Redesigning a nanobody against a Ureaplasma DUF2188 protein

The target was a DUF2188 domain-containing protein from Ureaplasma, possibly just one domain of it.

Target sequence: MATVAKKSTTKTQSTEKAAPKPTYYLSPYGDKGWKIMKRGGVRVTKVFKTKKEALEYSKTLCKNQEAVIFIQRKDGSFQDVKNYRDE

Starting nanobody, numbered sequentially rather than by an antibody scheme: QVQLVESGGRLVQTGGSLRLSCAASGDLSNVVEFGWFRQAPGKEREFVAAISWRDGSPYYADSVAGRFTISRDNAKNTVALQMNSLKPEDTAIYYCAAVVYRRGRPIYNYWGQGTQVTVSS

Co-folded model of the target and the binder:
């Protein structure tokens, strides 16, 4: 097993470990759809026809990225927040 | 319990600017986010902006993005909404809200009493 992992005399890996973990919103989109969008982003991550599909996608997305996601109702009020950073 | 008190709402002219403030008190240990909502006459309440209490990152409704800025001051337990380039469509009662998450329980949104913003032509 070759293990000469250069213990970050280079700054690259340390910088990546310090990067903030993302926050997402699951929000209404258009008349009857739903979107997932990263906080601070300018582009929608994905659009869904149903909230159920959006919720299922969000679990995998947020678990893989150790993200927090805020789940809105149709009127924009917050229904739930899921915190995957603790996992 | 969380208490929220809004201030700063008033009459302004179209194109003007206004800064709203929200003072939070009580047990803030479970607050994850603060937000601003608004309700215009005859309309449903709608989301305006939110800010993470932990790291200060914001999220905006499309209708206000680029014109409004949400900010926080953790030392004073305040949240502010800077509103620029105001339009008559921004006329509403503005509510501060705190988003509290408790494990195994629904989110609780604590609300202030609201502050009136009126944008004249």
């Amino acid at each position: 097993m070759a293990t000469v992992a250069k213990k970050s005399t280079t700054k690259t890996q340390s910088t990546e470990k310090a990067a903030p973990k993302p926050t997402y919103y699951l929000s209404p989109y258009g008349d009857k759809g739903w979107k997932i969008m990263k906080r601070g982003g300018v582009r929608v991550t994905k659009v869904f026809k149903t909230k159920k599909e959006a919720l299922e996608y969000s679990k995998t997305l947020c678990k893989n990225q150790e993200a927090v996601i805020f789940i809105q109702r149709k009127d924009g009020s917050f229904q739930d927040v899921k915190n995957y950073r603790d996992e | 319990q969380v208490q929220l008190v809004e201030s700063g709402g008033r009459l302004v002219q179209t194109g003007g600017s206004l800064r709203l403030s929200c003072a939070a008190s009580g047990d803030l240990s479970n607050v994850v986010e603060f937000g601003w909502f608004r309700q215009a006459p005859g309309k449903e309440r709608e989301f305006v902006a939110a800010i993470s209490w932990r790291d200060g990152s914001p999220y905006y409704a499309d209708s206000v993005a680029g014109r409004f800025t949400i900010s926080r001051d953790n030392a004073k337990n305040t949240v502010a909404l800077q509103m620029n380039s105001l339009k008559p469509e921004d006329t509403a009662i503005y509510y501060c809200a705190a988003v509290v998450y408790r494990r195994g329980r629904p989110i609780y949104n604590y609300w202030g009493q609201g502050t009136q913003v009126t944008v004249s032509s």

All structures and binding effects here came from computation, not from measurement.

Variant 1. S52Y+S57D changed two serines in the binder's CDR2 loop. Ser52 only grazed the target's Arg39, while Ser57 rested against it. On a quick pass, the pair seemed binding-neutral in the prediction, so the starting design remained the current lead. Tyr52 lay against the target's Arg39 and Phe70, and Asp57 touched Arg39 without forming a salt bridge. An aromatic ring and an acid are both plausible partners for arginine, but together they brought no net benefit.

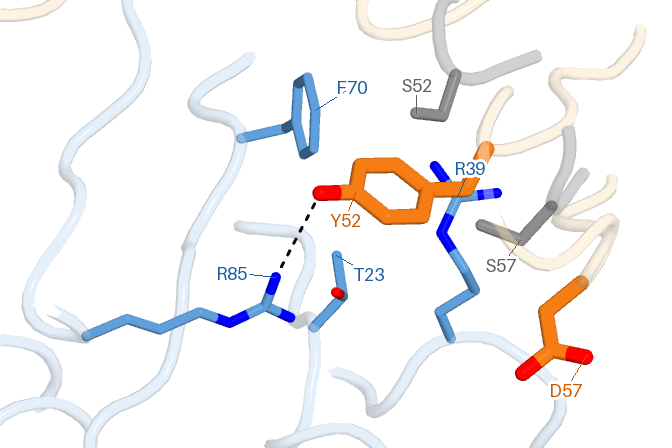
S52Y+S57D near the target's Thr23, Arg39, Phe70 and Arg85, with old side chains in gray, new ones in orange and target residues in blue. Each close-up shows one of several predicted models, with close polar atoms joined by dashes; the description keeps to bonds found in a majority of the models.

Variant 2. V32L lengthened a CDR1 side chain that sat against the target's Phe70. With this swap, the complex was predicted to form more readily, and the variant became the current lead. Leu32 kept Phe70 and also reached the target's Val81. Leucine's extra carbon probably let it cover more of this hydrophobic patch, apparently enough to outweigh a lost salt bridge between the binder's Arg103 and the target's Asp86.

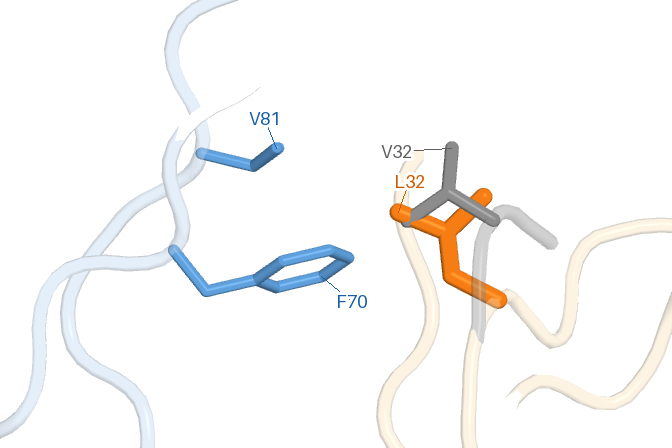
V32L beside the target's Phe70 and Val81.

Variant 3. Y101K replaced a CDR3 tyrosine that leaned on the target's Val81. When assessed, the binder outperformed the current lead in predicted binding, and Lys101 was carried forward. The lysine touched the same valine and found no new partner, so the contacts did not explain the gain. They did suggest that a ring was dispensable here, perhaps because lysine's hydrocarbon stem can also lie against a valine.

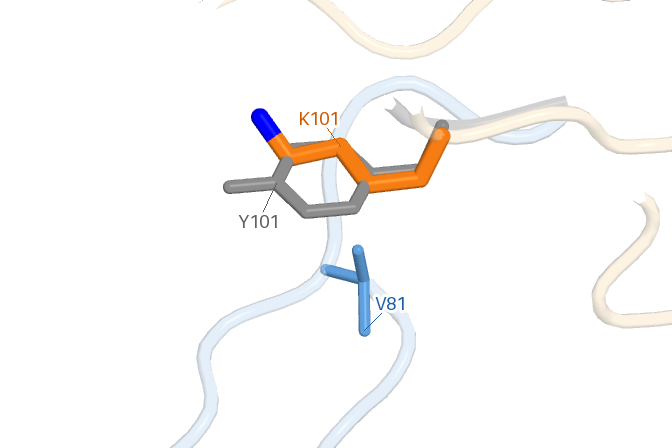
Y101K next to the target's Val81.

Variant 4. S57K put a long, positively charged side chain where the CDR2 serine met the target's Arg39. The prediction was that it might render the binder less potent than the current lead, and it was set aside. Lys57 still lay against Arg39, while the binder's Ala50 lost touch with the target's Phe78. With the rest of the loop unchanged, the lysine may have been awkward to accommodate so close to another positive charge.

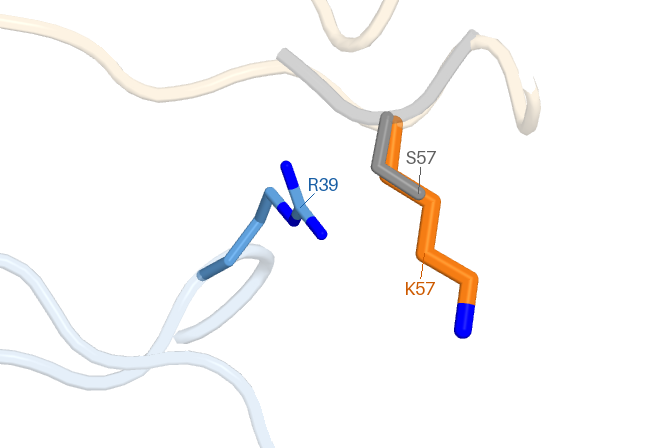
S57K alongside the target's Arg39.

Variant 5. Y59R replaced a CDR2 tyrosine that nestled against the target's Tyr25 and Met37 and hydrogen-bonded to its Ser27. The swap appeared severely detrimental to predicted binding and was dropped. The complex could not be modelled with confidence, leaving no new contacts to interpret. Arginine is long and can donate hydrogen bonds, but it probably could not stand in for a rigid ring with a hydroxyl at its tip. It also brought positive charge toward a surface already carrying Lys35 and Arg39.

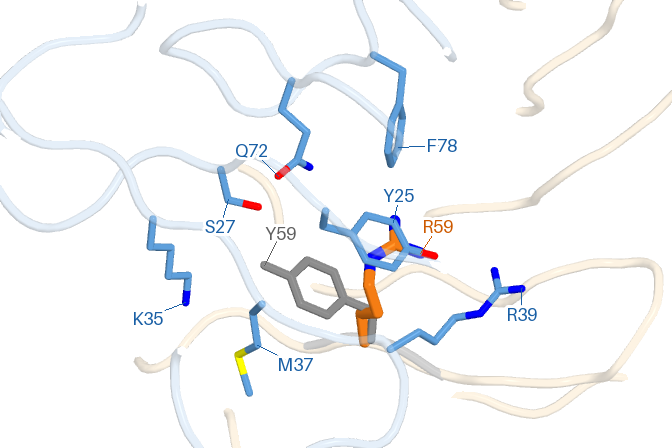
Y59R laid onto the earlier design's pose, among the target's Tyr25, Ser27, Lys35, Met37, Arg39, Gln72 and Phe78.

Variant 6. Y59K+I107T combined swaps in CDR2 and CDR3. Tyr59 had engaged the target's Tyr25, Ser27 and Met37, and Ile107 had lain along the target strand from Phe78 through Gln79 and Asp80 to Val81. What the pair did to predicted binding was reduce it sharply, so the current lead stood. No reliable binding arrangement emerged. Both swaps gave up nonpolar surface, in separate parts of the interface, and either or both could have been responsible.

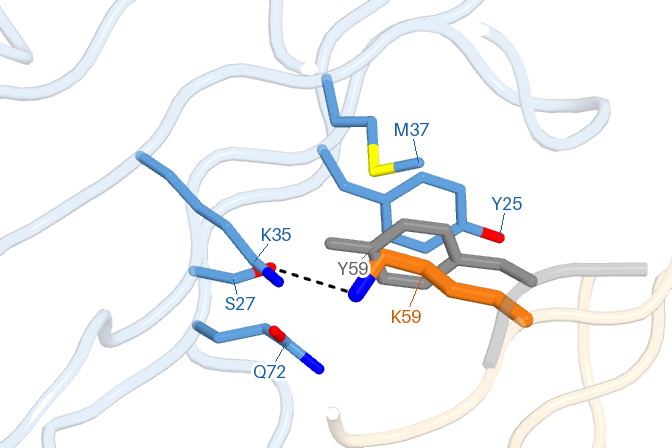
The Y59K swap, with the target's Tyr25, Ser27, Lys35, Met37 and Gln72.

Variant 7. L32W+S57Y introduced two large aromatics. The binder's Leu32 had spanned the target's Phe70 and Val81, and Ser57 had touched Arg39. At first look, the pair seemed to hurt modelled binding badly, and neither swap was kept. Trp32 held on to Phe70 but met the target's Val68 in place of Val81, while Tyr57 stayed against Arg39. Tryptophan may have been too bulky for the spot leucine filled, though the tyrosine could have shared the blame.

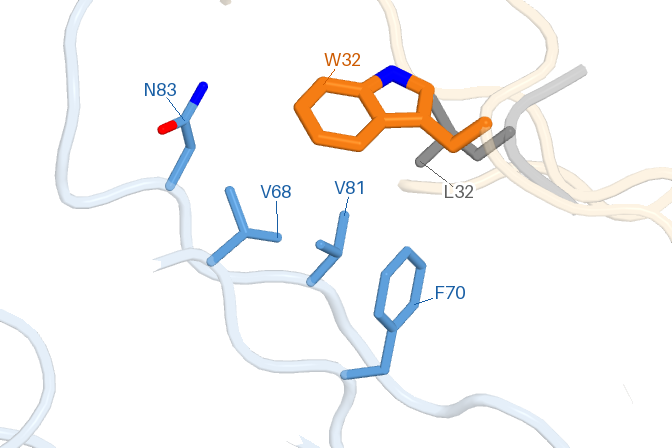
The L32W swap among the target's Val68, Phe70, Val81 and Asn83.

Variant 8. Y59L offered an aliphatic substitute for the binder's tyrosine, whose partners were the target's Tyr25, Ser27 and Met37. The resulting complex was expected to form far less readily, and the swap was discarded. Leu59 touched only Tyr25, losing Met37 and the hydrogen bond to Ser27. Elsewhere, the binder's Glu33 no longer lay against Tyr25, and its framework residue Phe47 came away from the target's Phe78. Hydrophobicity alone was evidently insufficient: the site seemed to need tyrosine's reach, flat shape or hydroxyl.

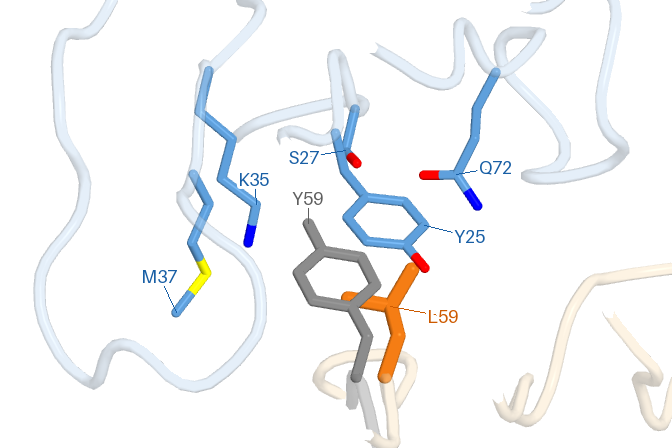
Y59L facing the target's Tyr25, Ser27, Lys35, Met37 and Gln72.

Variant 9. I107K placed a lysine in CDR3 where isoleucine had run along the target's Phe78 to Val81 stretch, which includes the acidic Asp80. On assessment, the binder fell far short of the current lead in predicted binding and went no further. Lys107 made no lasting contact, even with Asp80. The binder's Leu32 lost Phe70, Lys101 lost Val81, and Phe47 lost a backbone hydrogen bond to the target's Asp75. A new backbone hydrogen bond between the binder's Pro58 and the target's Gly40 did not compensate. Isoleucine's compact, greasy shape probably helped seat its neighbours too.

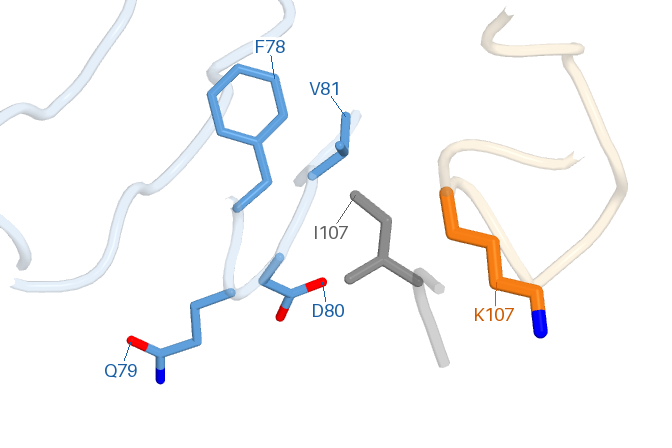
I107K by the target's Phe78, Gln79, Asp80 and Val81.

Variant 10. E33Y replaced a CDR1 glutamate that formed a salt bridge with the target's Arg39, hydrogen-bonded to Tyr25, and rested on both Tyr25 and Phe70. The modelling suggested that this might make the binder much less potent, so Glu33 stayed. The variant had no dependable placement on the target. Tyrosine might look at home among aromatic neighbours, but it could not supply a negative charge for Arg39, and its ring may have crowded the site.

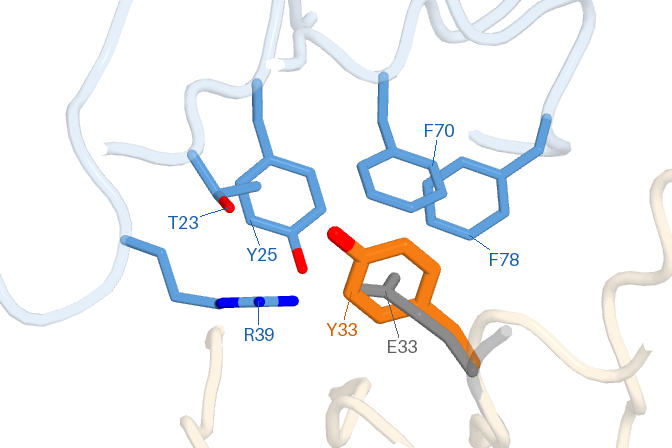
E33Y laid onto the earlier design's pose, with the target's Thr23, Tyr25, Arg39, Phe70 and Phe78.

Variant 11. L32Y+Y59N added a ring in CDR1 and removed one from CDR2. Leu32 had covered the target's Phe70 and Val81, while Tyr59 had met Tyr25, Ser27 and Met37. The combination appeared highly detrimental to computed binding and was not retained. How the two proteins would fit together remained uncertain. Asparagine can form hydrogen bonds but is much shorter than tyrosine, so it probably left that site underfilled. The effect of Tyr32 could not be separated out.

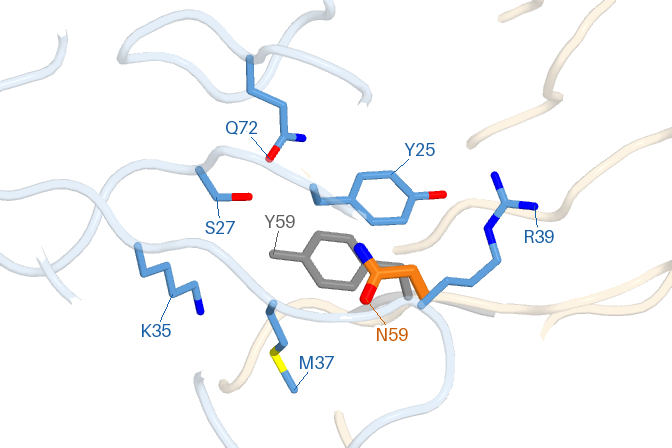
The Y59N swap near the target's Tyr25, Ser27, Lys35, Met37, Arg39 and Gln72.

Variant 12. Y59R+K101N altered the binder's tyrosine at the target's Tyr25, Ser27 and Met37, along with the CDR3 lysine that touched Val81. Its effect relative to the current lead was a steep drop in predicted binding, and it was left behind. Again, no trustworthy complex could be modelled. Y59R had done the same alone, so this showed little about Asn101 except that it offered no rescue.

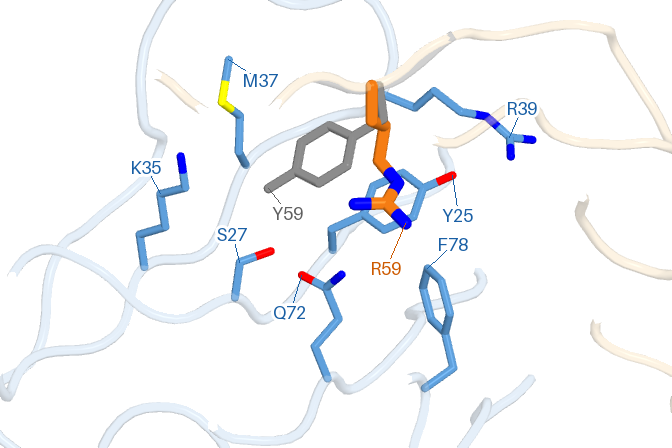
The Y59R swap laid onto the earlier design's pose, showing the target's Tyr25, Ser27, Lys35, Met37, Arg39, Gln72 and Phe78.

Variant 13. E33D+Y59G shortened the binder's acid at the target's Tyr25, Arg39 and Phe70, and removed the side chain that met Tyr25, Ser27 and Met37. A quick check suggested serious harm to predicted binding, leaving the current lead in place. Asp33 preserved the salt bridge, the hydrogen bond and the Phe70 contact, but Gly59 merely brushed the target. The binder's Phe47 left Asp75, Gly76 and Phe78 for Gln72, its Ala50 met Tyr25, and its Pro58 formed a backbone hydrogen bond with Gly40. The missing tyrosine was the likelier cause of this unhelpful rearrangement, although E33D was never tested alone.

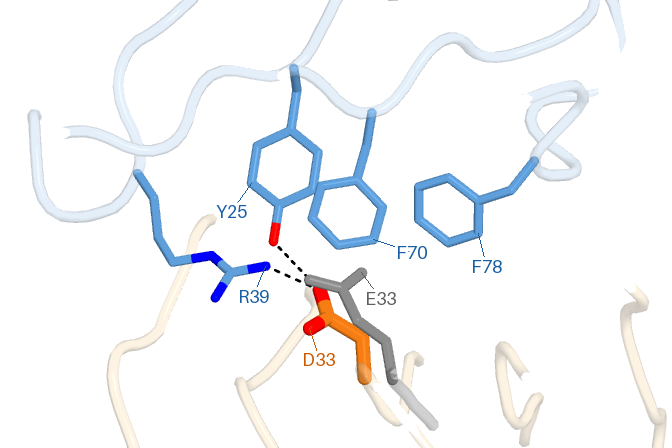
The E33D swap with the target's Tyr25, Arg39, Phe70 and Phe78.

Variant 14. S52G+S57K changed the CDR2 serines by the target's Arg39, which Ser52 had skimmed and Ser57 had rested on. With both swaps, the complex was predicted to form more readily, and this became the current lead. Gly52 still hardly met Arg39, Lys57 lay against it, and the binder's Pro58 gained the backbone hydrogen bond to Gly40. S57K alone had been unfavourable on the same background, so glycine made the difference, perhaps by giving the loop room or flexibility to accommodate the lysine. Whether lysine added anything to glycine was untested. The binder's Ala50 lost Phe78 here too, suggesting that this contact was expendable.

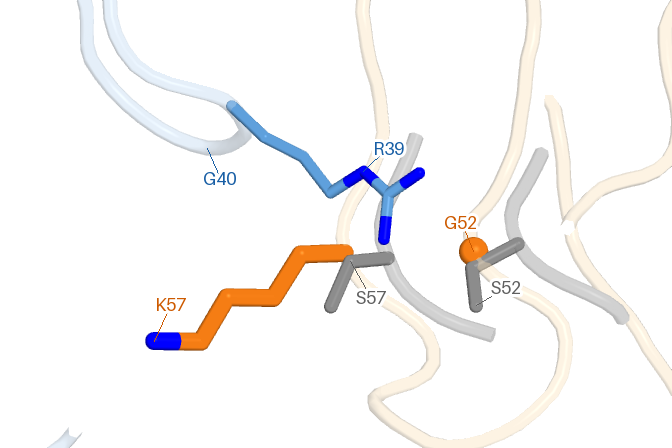
S52G+S57K beside the target's Arg39 and Gly40.

Variant 15. I107T, now on its own, replaced the CDR3 isoleucine that lay along the target's Gln79, Asp80 and Val81. The assessed binder underperformed the current lead by a wide margin in the prediction, so isoleucine was retained. Thr107 had no stable partner, and the binder shifted on the target. Its Leu32 lost both Phe70 and Val81, and its framework residue Phe37 lost Gly76. In the new position, the binder's Lys57 touched Gly40 and Pro106 touched Asn83. Threonine branches like isoleucine but is smaller and polar, so nonpolar bulk probably held this edge in place.

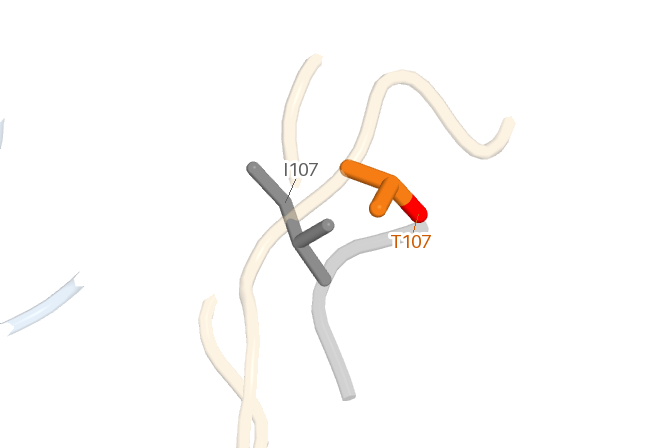
I107T with the earlier binder laid onto the new pose, where no target residue is near enough to be drawn.

Variant 16. D55E+Y59L made two swaps in CDR2. Asp55 had formed a salt bridge with the target's Arg39, and Tyr59 had engaged Tyr25, Ser27 and Met37. The pair looked likely to leave the binder far less potent in the model, and it was not adopted. No convincing bound structure was found. Leu59 had already been costly in an earlier design and could account for this, leaving open whether the longer acid was tolerated at position 55.

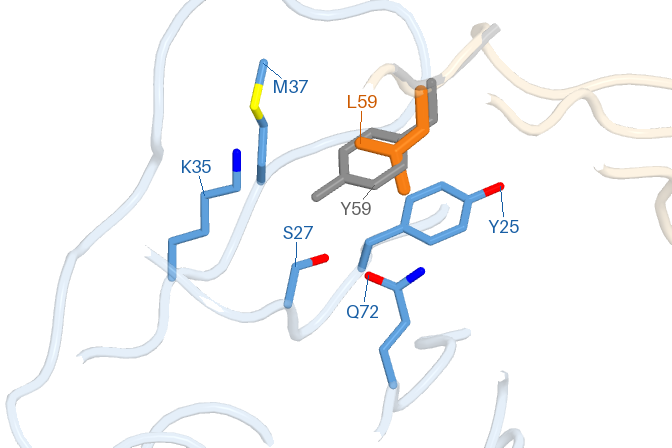
The Y59L swap laid onto the earlier design's pose, by the target's Tyr25, Ser27, Lys35, Met37 and Gln72.

Variant 17. Y108T+N109S shrank two neighbouring CDR3 residues. Tyr108 had no persistent contact with the target, and Asn109 by now only grazed its Phe78. The pair appeared beneficial to predicted binding and became the current lead. Neither Thr108 nor Ser109 held a contact with the target, so the interface gave no direct explanation. Smaller side chains may have helped the loop settle next to Ile107, but neither swap could be credited individually.

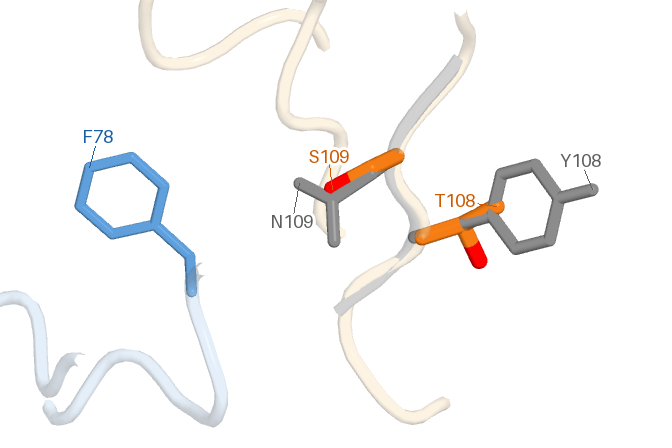
Y108T+N109S near the target's Phe78.

Variant 18. V99T exchanged a methyl group for a hydroxyl on a CDR3 valine that sat against the target's Phe78. What this did to predicted binding was lower it greatly, and the swap was not kept. Thr99 touched the target's Phe70 instead, and the binder's Phe47 regained its backbone hydrogen bond to Asp75. Because valine and threonine are nearly the same shape, the likely cost was polarity: a hydroxyl is poorly satisfied between phenylalanine rings.

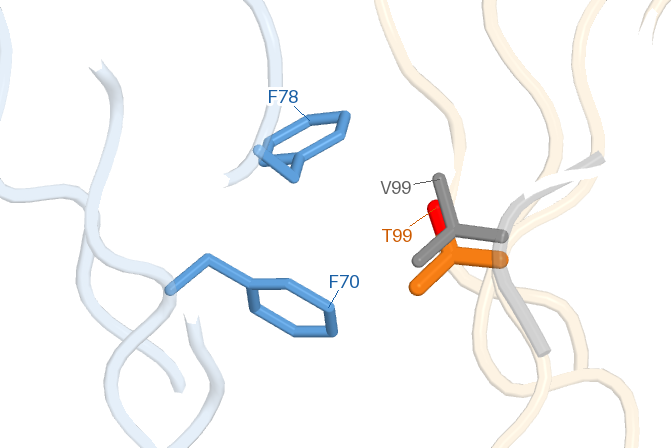
V99T with the target's Phe70 and Phe78.

The best design overall was variant 17, carrying V32L+S52G+S57K+Y101K+Y108T+N109S. Its predicted binding was far better than that of the starting nanobody, and its interface was modelled with confidence.

Final sequence: QVQLVESGGRLVQTGGSLRLSCAASGDLSNVLEFGWFRQAPGKEREFVAAIGWRDGKPYYADSVAGRFTISRDNAKNTVALQMNSLKPEDTAIYYCAAVVKRRGRPITSYWGQGTQVTVSS

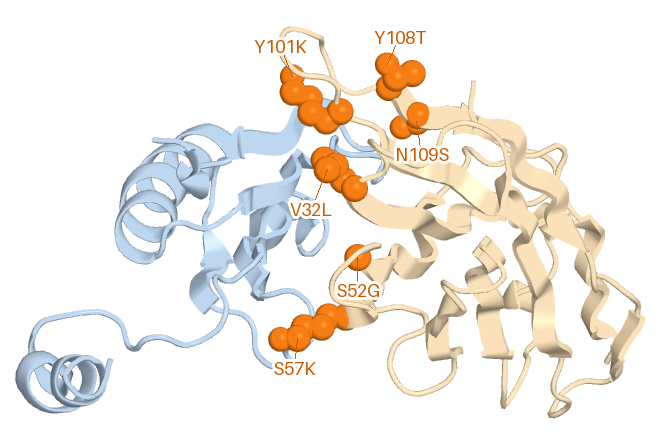
The whole final complex, with the target in pale blue, the binder in pale orange and side chains that differ from the start as orange spheres.

For this target, the predictions favoured well-fitted nonpolar side chains over its Phe70, Phe78 and Val81. On the binder, that meant leucine at 32, valine at 99 and isoleucine at 107. The framework's Phe37 and Phe47 covered the target's Gly76 to Phe78 loop, though neither was varied.

Beside that patch, the predictions favoured tyrosine at binder position 59, lying on the target's Tyr25 and Met37 and hydrogen-bonding to Ser27, and an acid at 33 to meet Tyr25 and Arg39. The binder's Asp55 also paired with Arg39, and its Asp62 with Lys35, although their individual worth was not established. The room for change lay around these anchors: glycine at 52 together with lysine at 57, lysine at 101, and the small polar pair at 108 and 109.

The predictions argued against replacing Tyr59, since every variant that did so fared far worse. They also disfavoured polar or charged residues at 107, threonine at 99, tyrosine at 33, and lysine at 57 while Ser52 remained. Large aromatics at 32 deserved caution, but appeared only alongside other swaps.